User: The target is an HTH hxlR-type domain-containing protein from unclassified Theionarchaea.

Target sequence: MEDTQEKEPLKILFSKGTKEMLAFTVEKGAVRHKDLLQFGNPHLVNGRLQYLYSHGLLQHHFVKDDARREWYEPTEKGRKVLTCMLYLEEVVVRDFAGPCHVLAGDR

Starting nanobody, numbered sequentially along the chain: EVQLVESGGGLVQTGGSLRLSCTASGSMSGLIDMGWYRQVPGTQYELVAGITDKGSTNYEDSVKGRFTISRDNAKNTLYLQMNSLKPEDTGMYYCAGVSPKGKRISWGQGTQVTVSS

In silico complex, binder last:
Amino acid sequence: MEDTQEKEPLKILFSKGTKEMLAFTVEKGAVRHKDLLQFGNPHLVNGRLQYLYSHGLLQHHFVKDDARREWYEPTEKGRKVLTCMLYLEEVVVRDFAGPCHVLAGDR
Amino acid sequence: EVQLVESGGGLVQTGGSLRLSCTASGSMSGLIDMGWYRQVPGTQYELVAGITDKGSTNYEDSVKGRFTISRDNAKNTLYLQMNSLKPEDTGMYYCAGVSPKGKRISWGQGTQVTVSS
């Protein structure tokens, strides 16, 4: 229950590093924390991961016997959010007819 | 960055059929959602059909039942089967795909479809 976050749910989503980390994770299918440090310092990356995980955009995996075996995978929700973000950029620069639809599947 | 190239457009009479193809220069499996847009130059882009990487589809109302989108990742190709064509379907048809690697939607250059009465 993130009452404060619900007031501005898009703020972190559009903050530095978030789109890039989400897109990279969707591109790779699975990533480790160290792979995400190209998008910011550890404090930034940890905060973005917390946001992405807590909203179900990424799924966290961990192997108990090996603390070095943890990774993140995108969820279907994460793929949807990335698609919506990139489509929004297109709507800003192009003129589209009809409702605001993404290249999503059937209802 | 993946490049998309459309083919299969042309001149066809009302009631005819065409099959559009969109071939990716790189691996199409890196694109998540894909689709077809159409435009009469100088007007707005109109979504025609979309398909997700899981195979879920959607269609613009005016083409439902006449057009079929399909995706073959092994052949690196997206298809649009267009049946029962009408003059109103005339336009430039563009293939588009959501590219996580490119952090953008990739667009082809388009293929012209002209439906005569």
């Amino acid at each position: 229950m993130e009452d404060t976050q619900e007031k501005e749910p898009l703020k972190i989503l559009f903050s530095k590093g978030t789109k890039e980390m989400l897109a990279f994770t969707v591109e790779k299918g699975a990533v480790r924390h160290k792979d995400l440090l190209q998008f910011g310092n550890p404090h930034l990356v940890n905060g973005r991961l917390q946001y992405l995980y807590s909203h179900g955009l990424l799924q966290h995996h961990f192997v108990k016997d090996d603390a070095r075996r943890e990774w993140y995978e995108p969820t279907e929700k994460g793929r949807k959010v990335l698609t919506c973000m990139l489509y929004l950029e297109e709507v800003v620069v192009r003129d589209f007819a009809g409702p605001c639809h993404v290249l999503a599947g059937d209802r | 960055e993946v490049q998309l190239v459309e083919s299969g457009g042309g001149l066809v009479q009302t009631g005819g059929s065409l099959r559009l193809s969109c071939t990716a220069s790189g691996s199409m499996s890196g694109l998540i959602d894909m689709g077809w847009y159409r435009q009469v130059p100088g007007t707005q882009y109109e979504l025609v059909a979309g398909i997700t990487d899981k195979g879920s589809t959607n269609y613009e109302d005016s083409v439902k039942g006449r057009f079929t989108i399909s995706r073959d990742n092994a052949k690196n190709t997206l298809y649009l089967q267009m049946n029962s064509l009408k003059p109103e379907d005339t336009g430039m048809y563009y293939c588009a795909g959501v590219s996580p690697k490119g952090k953008r939607i990739s667009w082809g250059q388009g293929t012209q479809v002209t439906v005569s009465s």

Model: All structures and binding outcomes here are computed predictions rather than experimental measurements.

User: The first step is R104L in the nanobody. What happens?

Model: Arg104, in CDR3, only grazes the target's Leu86. With leucine there, the nanobody is far less likely to bind, by the model. No reliable bound arrangement emerges, and so faint an original contact does not explain the loss.

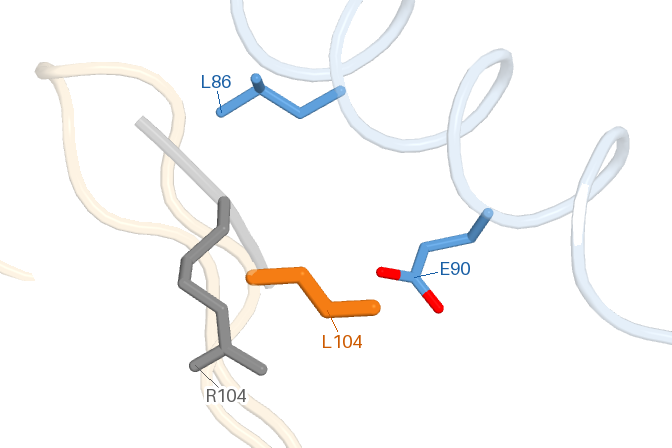
R104L overlaid on the earlier design's pose, with the old side chain gray, the new one orange, and target Leu86 and Glu90 blue. Here and below, any dashes link polar atoms that lie close in one sampled model; some don't hold up in repeat predictions, and the text doesn't count them.

User: What about I105D?

Model: Ile105 of CDR3 rests against target Leu86, Tyr87 and Glu90. The model makes binding far less likely and cannot place the variant with confidence. Aspartate probably sacrifices hydrophobic packing while bringing a negative charge close to Glu90.

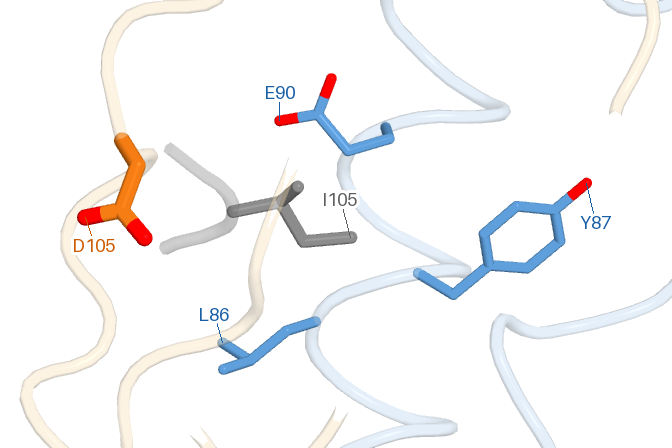
I105D overlaid on the earlier pose, beside target Leu86, Tyr87 and Glu90.

User: And P100E?

Model: Pro100, also in CDR3, nestles against target Val26, Glu27 and Leu82. Predicted binding becomes much less likely, with no dependable pose. Glutamate may suit this partly nonpolar, partly acidic patch poorly, and it lacks proline's rigidity.

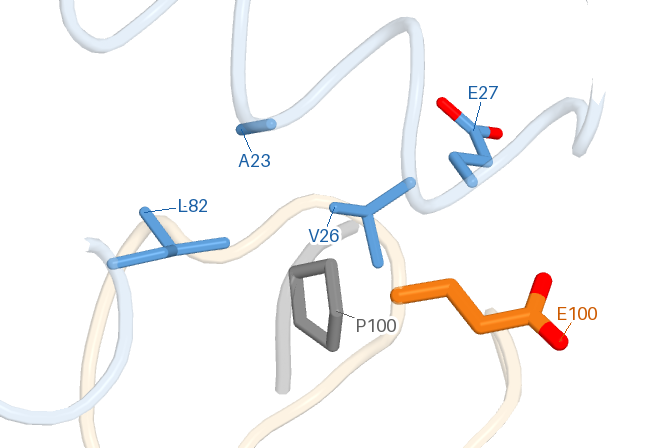
P100E with target Ala23, Val26, Glu27 and Leu82.

User: How do S99V, P100F and I105V do together?

Model: In CDR3, Ser99 brushes target Leu86, while Pro100 and Ile105 make the contacts just described. This combination is less likely to bind, by the model. Val99 has no stable partner, Phe100 only skims target Ala23, Val26 and Glu27, and Val105 keeps isoleucine's neighbors. Among other shifts, binder Lys54 loses its salt bridge to target Glu76. Poorer packing at position 100 may contribute, but no replacement is isolated.

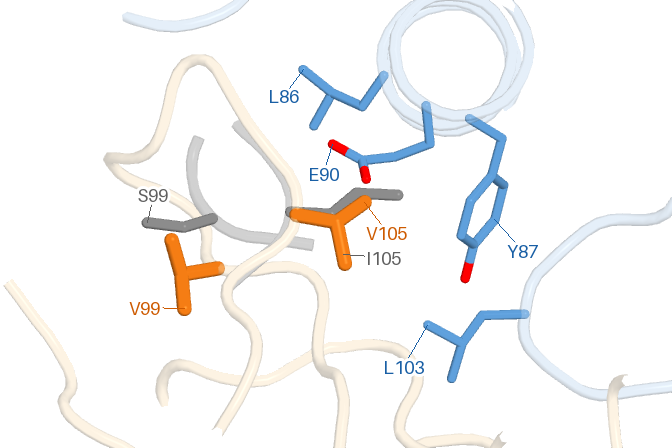
I105V and S99V with target Leu86, Tyr87, Glu90 and Leu103.

User: What does I32L do?

Model: Ile32, in CDR1, lies against target Val26. By the model, the leucine version is more likely to bind, and it takes over from the starting design as the parent sequence. Leu32 still meets Val26, while binder Asn58 gains contact with target Ala104 and binder Asp33 loses contact with target Thr83. Moving the side chain's branch away from the backbone may improve the fit.

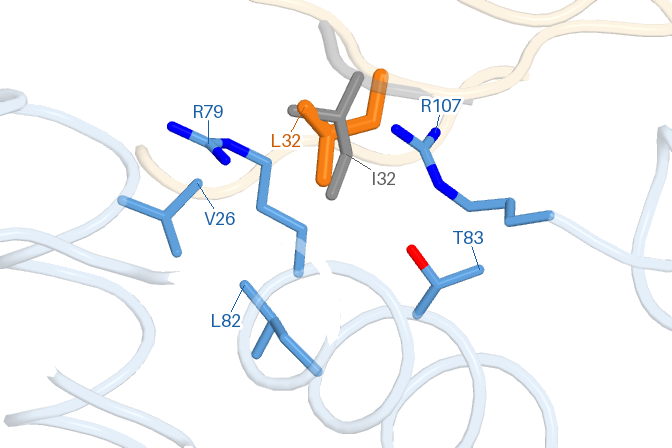
I32L with target Val26, Arg79, Leu82, Thr83 and Arg107.

User: The next step combines G35Y, G50L and K101R. How does it fare?

Model: Gly35 in CDR1 and Gly50 in CDR2 lightly touch target Leu103, with Gly50 also near Ala104. Lys101 in CDR3 leans on target Glu27. The variant is more likely to bind in the prediction, so all three replacements enter the parent sequence.

Arg101 adds a salt bridge to Glu27, Tyr35 grazes target Thr83, His101 and Val102, and Leu50 just reaches that histidine. Binder Tyr37 trades target Leu103 for packing and a hydrogen bond with target His101, and binder Asn58 hydrogen-bonds to the Ala104 backbone. The added bulk may reseat this target loop, though no single replacement can take the credit.

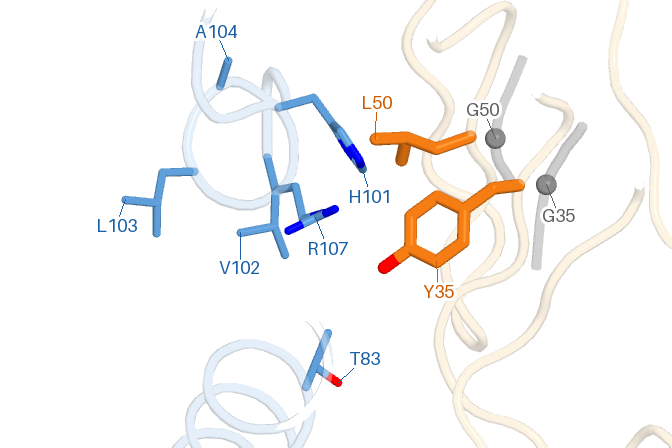
G50L and G35Y with target Thr83, His101, Val102, Leu103, Ala104 and Arg107.

User: What comes of T57R, P100G and R101H?

Model: Thr57 in CDR2 skims target Asp106, Pro100 sits on target Val26, Glu27 and Leu82, and Arg101 pairs with Glu27. The model finds the variant far less likely to bind. Arg57 has no lasting contact, Gly100 only brushes target Ala23 and Glu27, and the new histidine meets Glu27 without a salt bridge. Binder Lys103 also leaves target Glu20 and Ala23. A loosened CDR3 is a plausible cause.

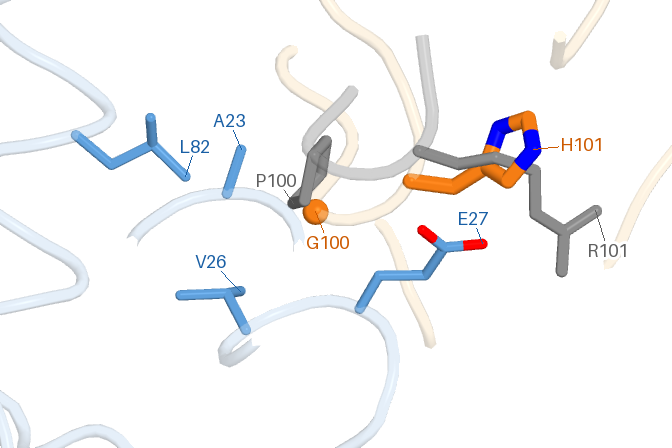
P100G and R101H with target Ala23, Val26, Glu27 and Leu82.

User: And L32Y with N58Y and R101K?

Model: In the parent sequence, Leu32 contacts target Val26 and Arg79, Asn58 of CDR2 bonds to the target's Ala104 backbone, and Arg101 has its salt bridge. Binding is far less likely, by the model. Tyr32 keeps leucine's partners, Tyr58 lies against target His101 and Ala104 without the hydrogen bond, and Lys101 touches Glu27 without the bridge. Binder Tyr37 loses its hold on target His101. The new rings may crowd the interface, but their effects cannot be separated.

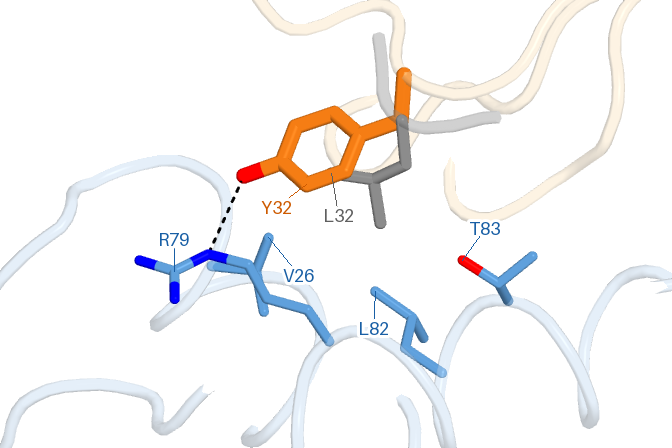
L32Y with target Val26, Arg79, Leu82 and Thr83.

User: What about Y35G, R101K and K103R?

Model: Tyr35 lightly meets target Thr83, His101 and Val102, Arg101 pairs with target Glu27, and Lys103 of CDR3 rests on target Glu20 and Ala23. The variant is about as likely to bind, by the model, and the parent sequence stays. Gly35 makes no consistent contact, Lys101 lacks the salt bridge, and Arg103 adds target Phe39 to lysine's partners. This suggests that neither Tyr35 nor the bridge is essential, although opposing effects could cancel.

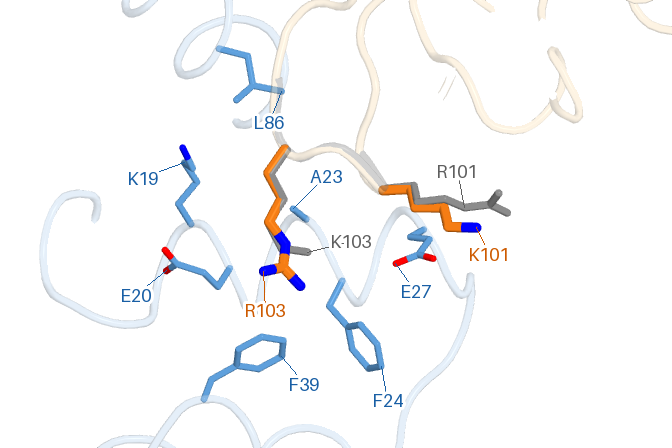
K103R and R101K with target residues including Glu20, Ala23, Glu27 and Phe39.

User: What if L32I restores the original residue?

Model: Leu32 spans target Val26 and Arg79. Going back makes predicted binding far less likely. Ile32 retains only Val26, and the hydrogen bonds from binder Tyr45 to target Arg94 and from binder Asn58 to target Ala104 disappear. Since the two side chains are isomers, shape appears to matter, perhaps by setting how the whole nanobody sits.

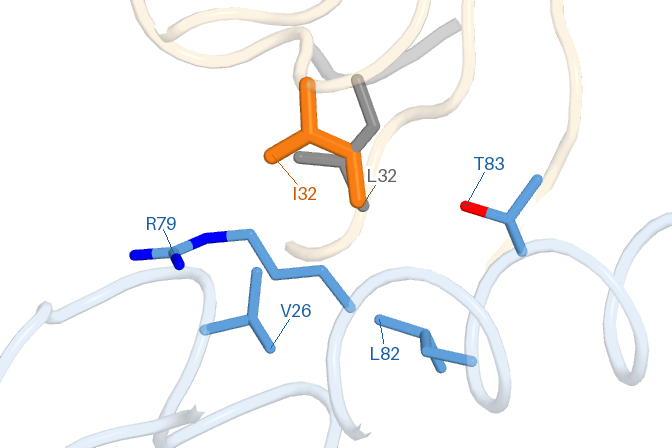
L32I with target Val26, Arg79, Leu82 and Thr83.

User: How does D33G turn out?

Model: In the current parent sequence, Asp33 of CDR1 does contact target Thr83. The glycine variant is much less likely to bind, according to the model, which settles on no trustworthy complex. Glycine may make the loop beside Leu32 too flexible, besides removing that contact.

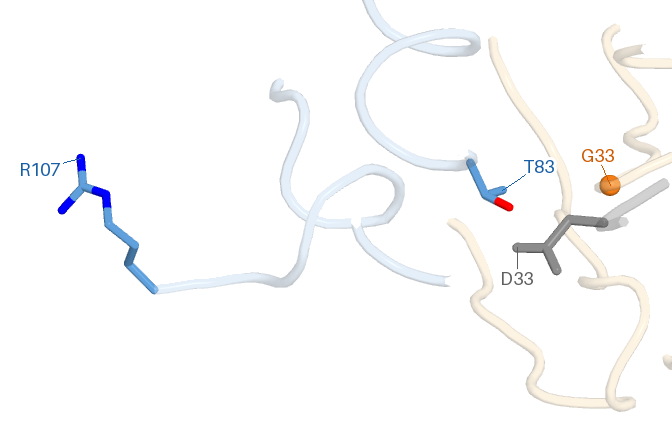
D33G with target Thr83 and Arg107.

User: And R101K alone?

Model: Arg101 lies against target Glu27 and forms a salt bridge with it. The modelled likelihood of binding is essentially unchanged, and the parent sequence keeps arginine. Lys101 preserves the packing without the bridge, so the bridge seems dispensable. That points to the tyrosines in the earlier step with L32Y and N58Y.

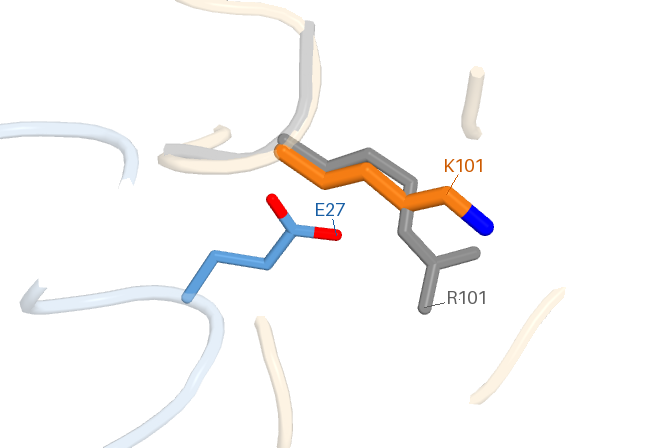
R101K beside target Glu27.

User: What does T57S do?

Model: Thr57 has only a glancing contact with target Asp106. By the model, binding is about equally likely with serine, which is not carried forward. Ser57 has no persistent partner, suggesting that threonine's methyl group adds little.

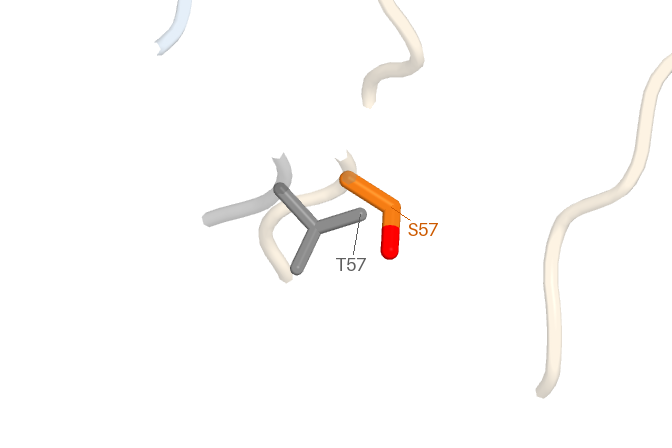
T57S, with no target residue near enough to show.

User: And R101G?

Model: Arg101 offers target Glu27 both a long side chain and an opposite charge. With glycine, the nanobody is far less likely to bind in the prediction. Gly101 hardly reaches Glu27, binder Pro100 loses target Leu82, and binder Tyr37 loses target His101. Binder Arg104 gains a salt bridge to target Glu90 but approaches the like-charged Arg94. As lysine is tolerated, length, positive charge or a less flexible backbone probably matters here.

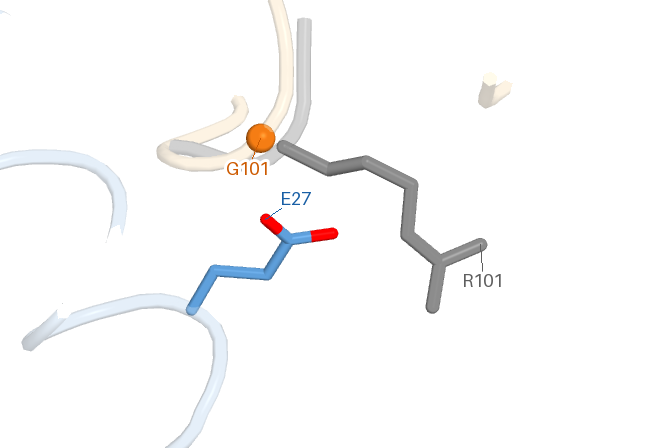
R101G beside target Glu27.

User: What happens with L32Q?

Model: Leu32 is seated against target Val26 and Arg79. The model rates the glutamine variant far less likely to bind. Gln32 exchanges those contacts for a hydrogen bond to target Thr83, and binder Asn58 loses its bond to target Ala104. The polar contact apparently cannot make up for leucine's nonpolar fit.

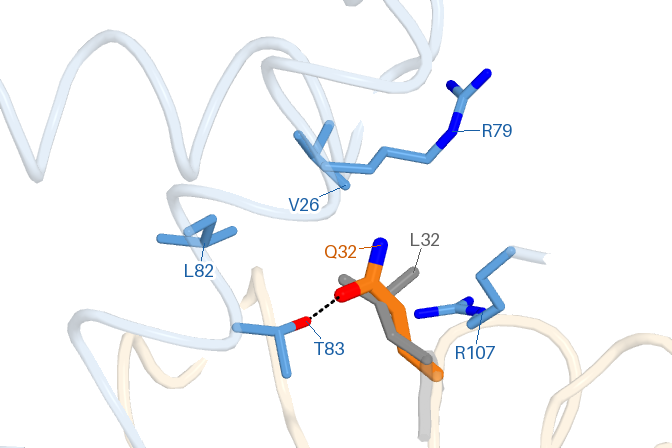
L32Q with target Val26, Arg79, Leu82, Thr83 and Arg107.

User: How about S56G?

Model: Ser56, in CDR2, just brushes target Arg107. Predicted binding is about as likely as before, so the parent sequence stands. Gly56 grazes target Gly105 instead, consistent with a peripheral position.

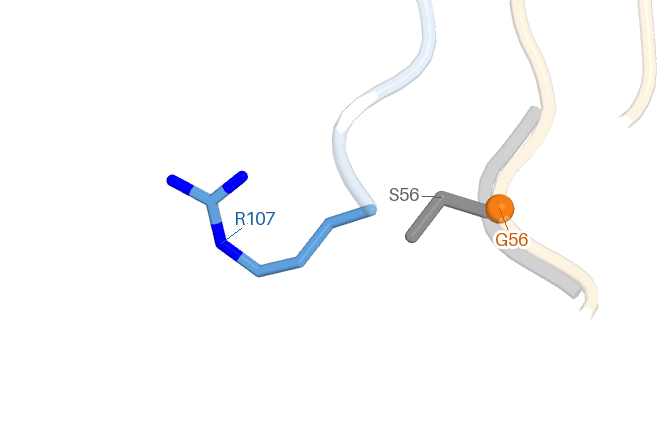
S56G beside target Arg107.

User: What do Y35F, N58D and R104F do together?

Model: Tyr35 skims target Thr83, His101 and Val102, Asn58 bonds to the target's Ala104 backbone, and Arg104 grazes target Leu86. By the model, this variant is far less likely to bind, and it has no convincing pose. Aspartate lacks asparagine's hydrogen-bond donor, and a hydrophobic residue at 104 echoes R104L, so either could contribute.

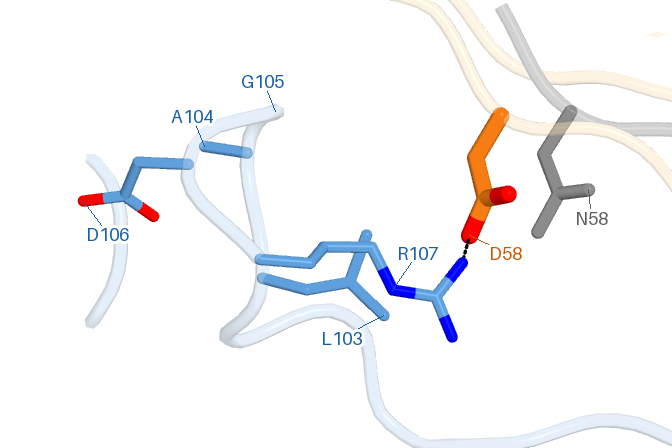
N58D with target Leu103, Ala104, Gly105, Asp106 and Arg107.

User: And K103V?

Model: Lys103 lies along target Glu20 and Ala23 without forming a salt bridge. Valine makes the nanobody more likely to bind, by the model, and joins the parent sequence. Val103 contacts target Lys19 and Ala23. A compact nonpolar group may suit alanine and the hydrocarbon stem of Lys19, while avoiding a second positive charge there.

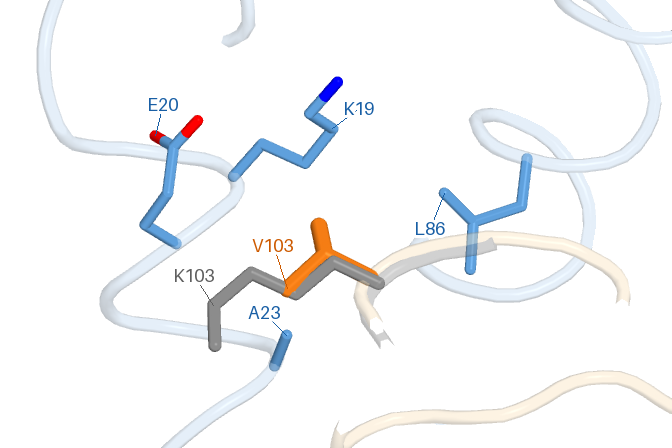
K103V with target Lys19, Glu20, Ala23 and Leu86.

User: Which design is best overall?

Model: The one carrying I32L, G35Y, G50L, K101R and K103V, which the model finds far more likely to bind than the starting nanobody.

Final sequence: EVQLVESGGGLVQTGGSLRLSCTASGSMSGLLDMYWYRQVPGTQYELVALITDKGSTNYEDSVKGRFTISRDNAKNTLYLQMNSLKPEDTGMYYCAGVSPRGVRISWGQGTQVTVSS

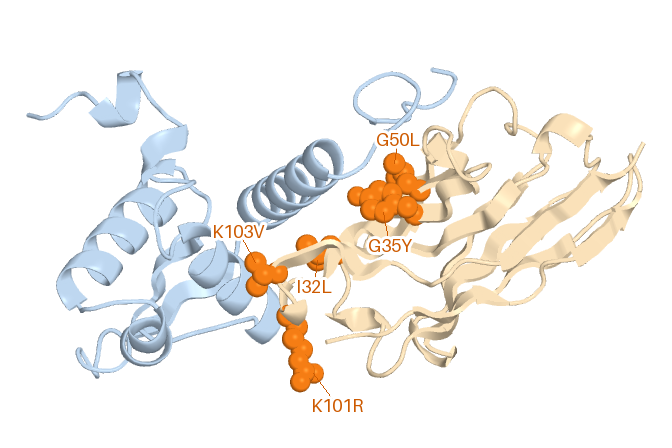
The final complex, with the target pale blue, the binder pale orange and the side chains that differ from the start as orange spheres.

User: What does this target want from a binder?

Model: The predictions favor closely fitting nonpolar side chains against the target's helices: binder Leu32 on Val26 and Arg79, Pro100 on Val26, Glu27 and Leu82, Val103 on Lys19 and Ala23, and Ile105 on Leu86, Tyr87 and Glu90. At binder position 101, they favor arginine or lysine beside target Glu27.

The nanobody's framework also carries much of the modelled interface, although no step varies it. Gln44 and Tyr45 hold the target loop from Arg94 to Ala97, Trp107 hydrogen-bonds to target Glu90, and Tyr37 to target His101. Binder Tyr35 and Leu50 are favored only as part of a combination, while positions 56 and 57 tolerate smaller residues.

The predictions argue against acidic residues at binder positions 100 and 105, glycine at 33 or 101, leucine at 104, and isoleucine or glutamine at 32. Keeping Asn58 and avoiding tyrosine at 32 also look prudent, though that evidence comes only from combined replacements.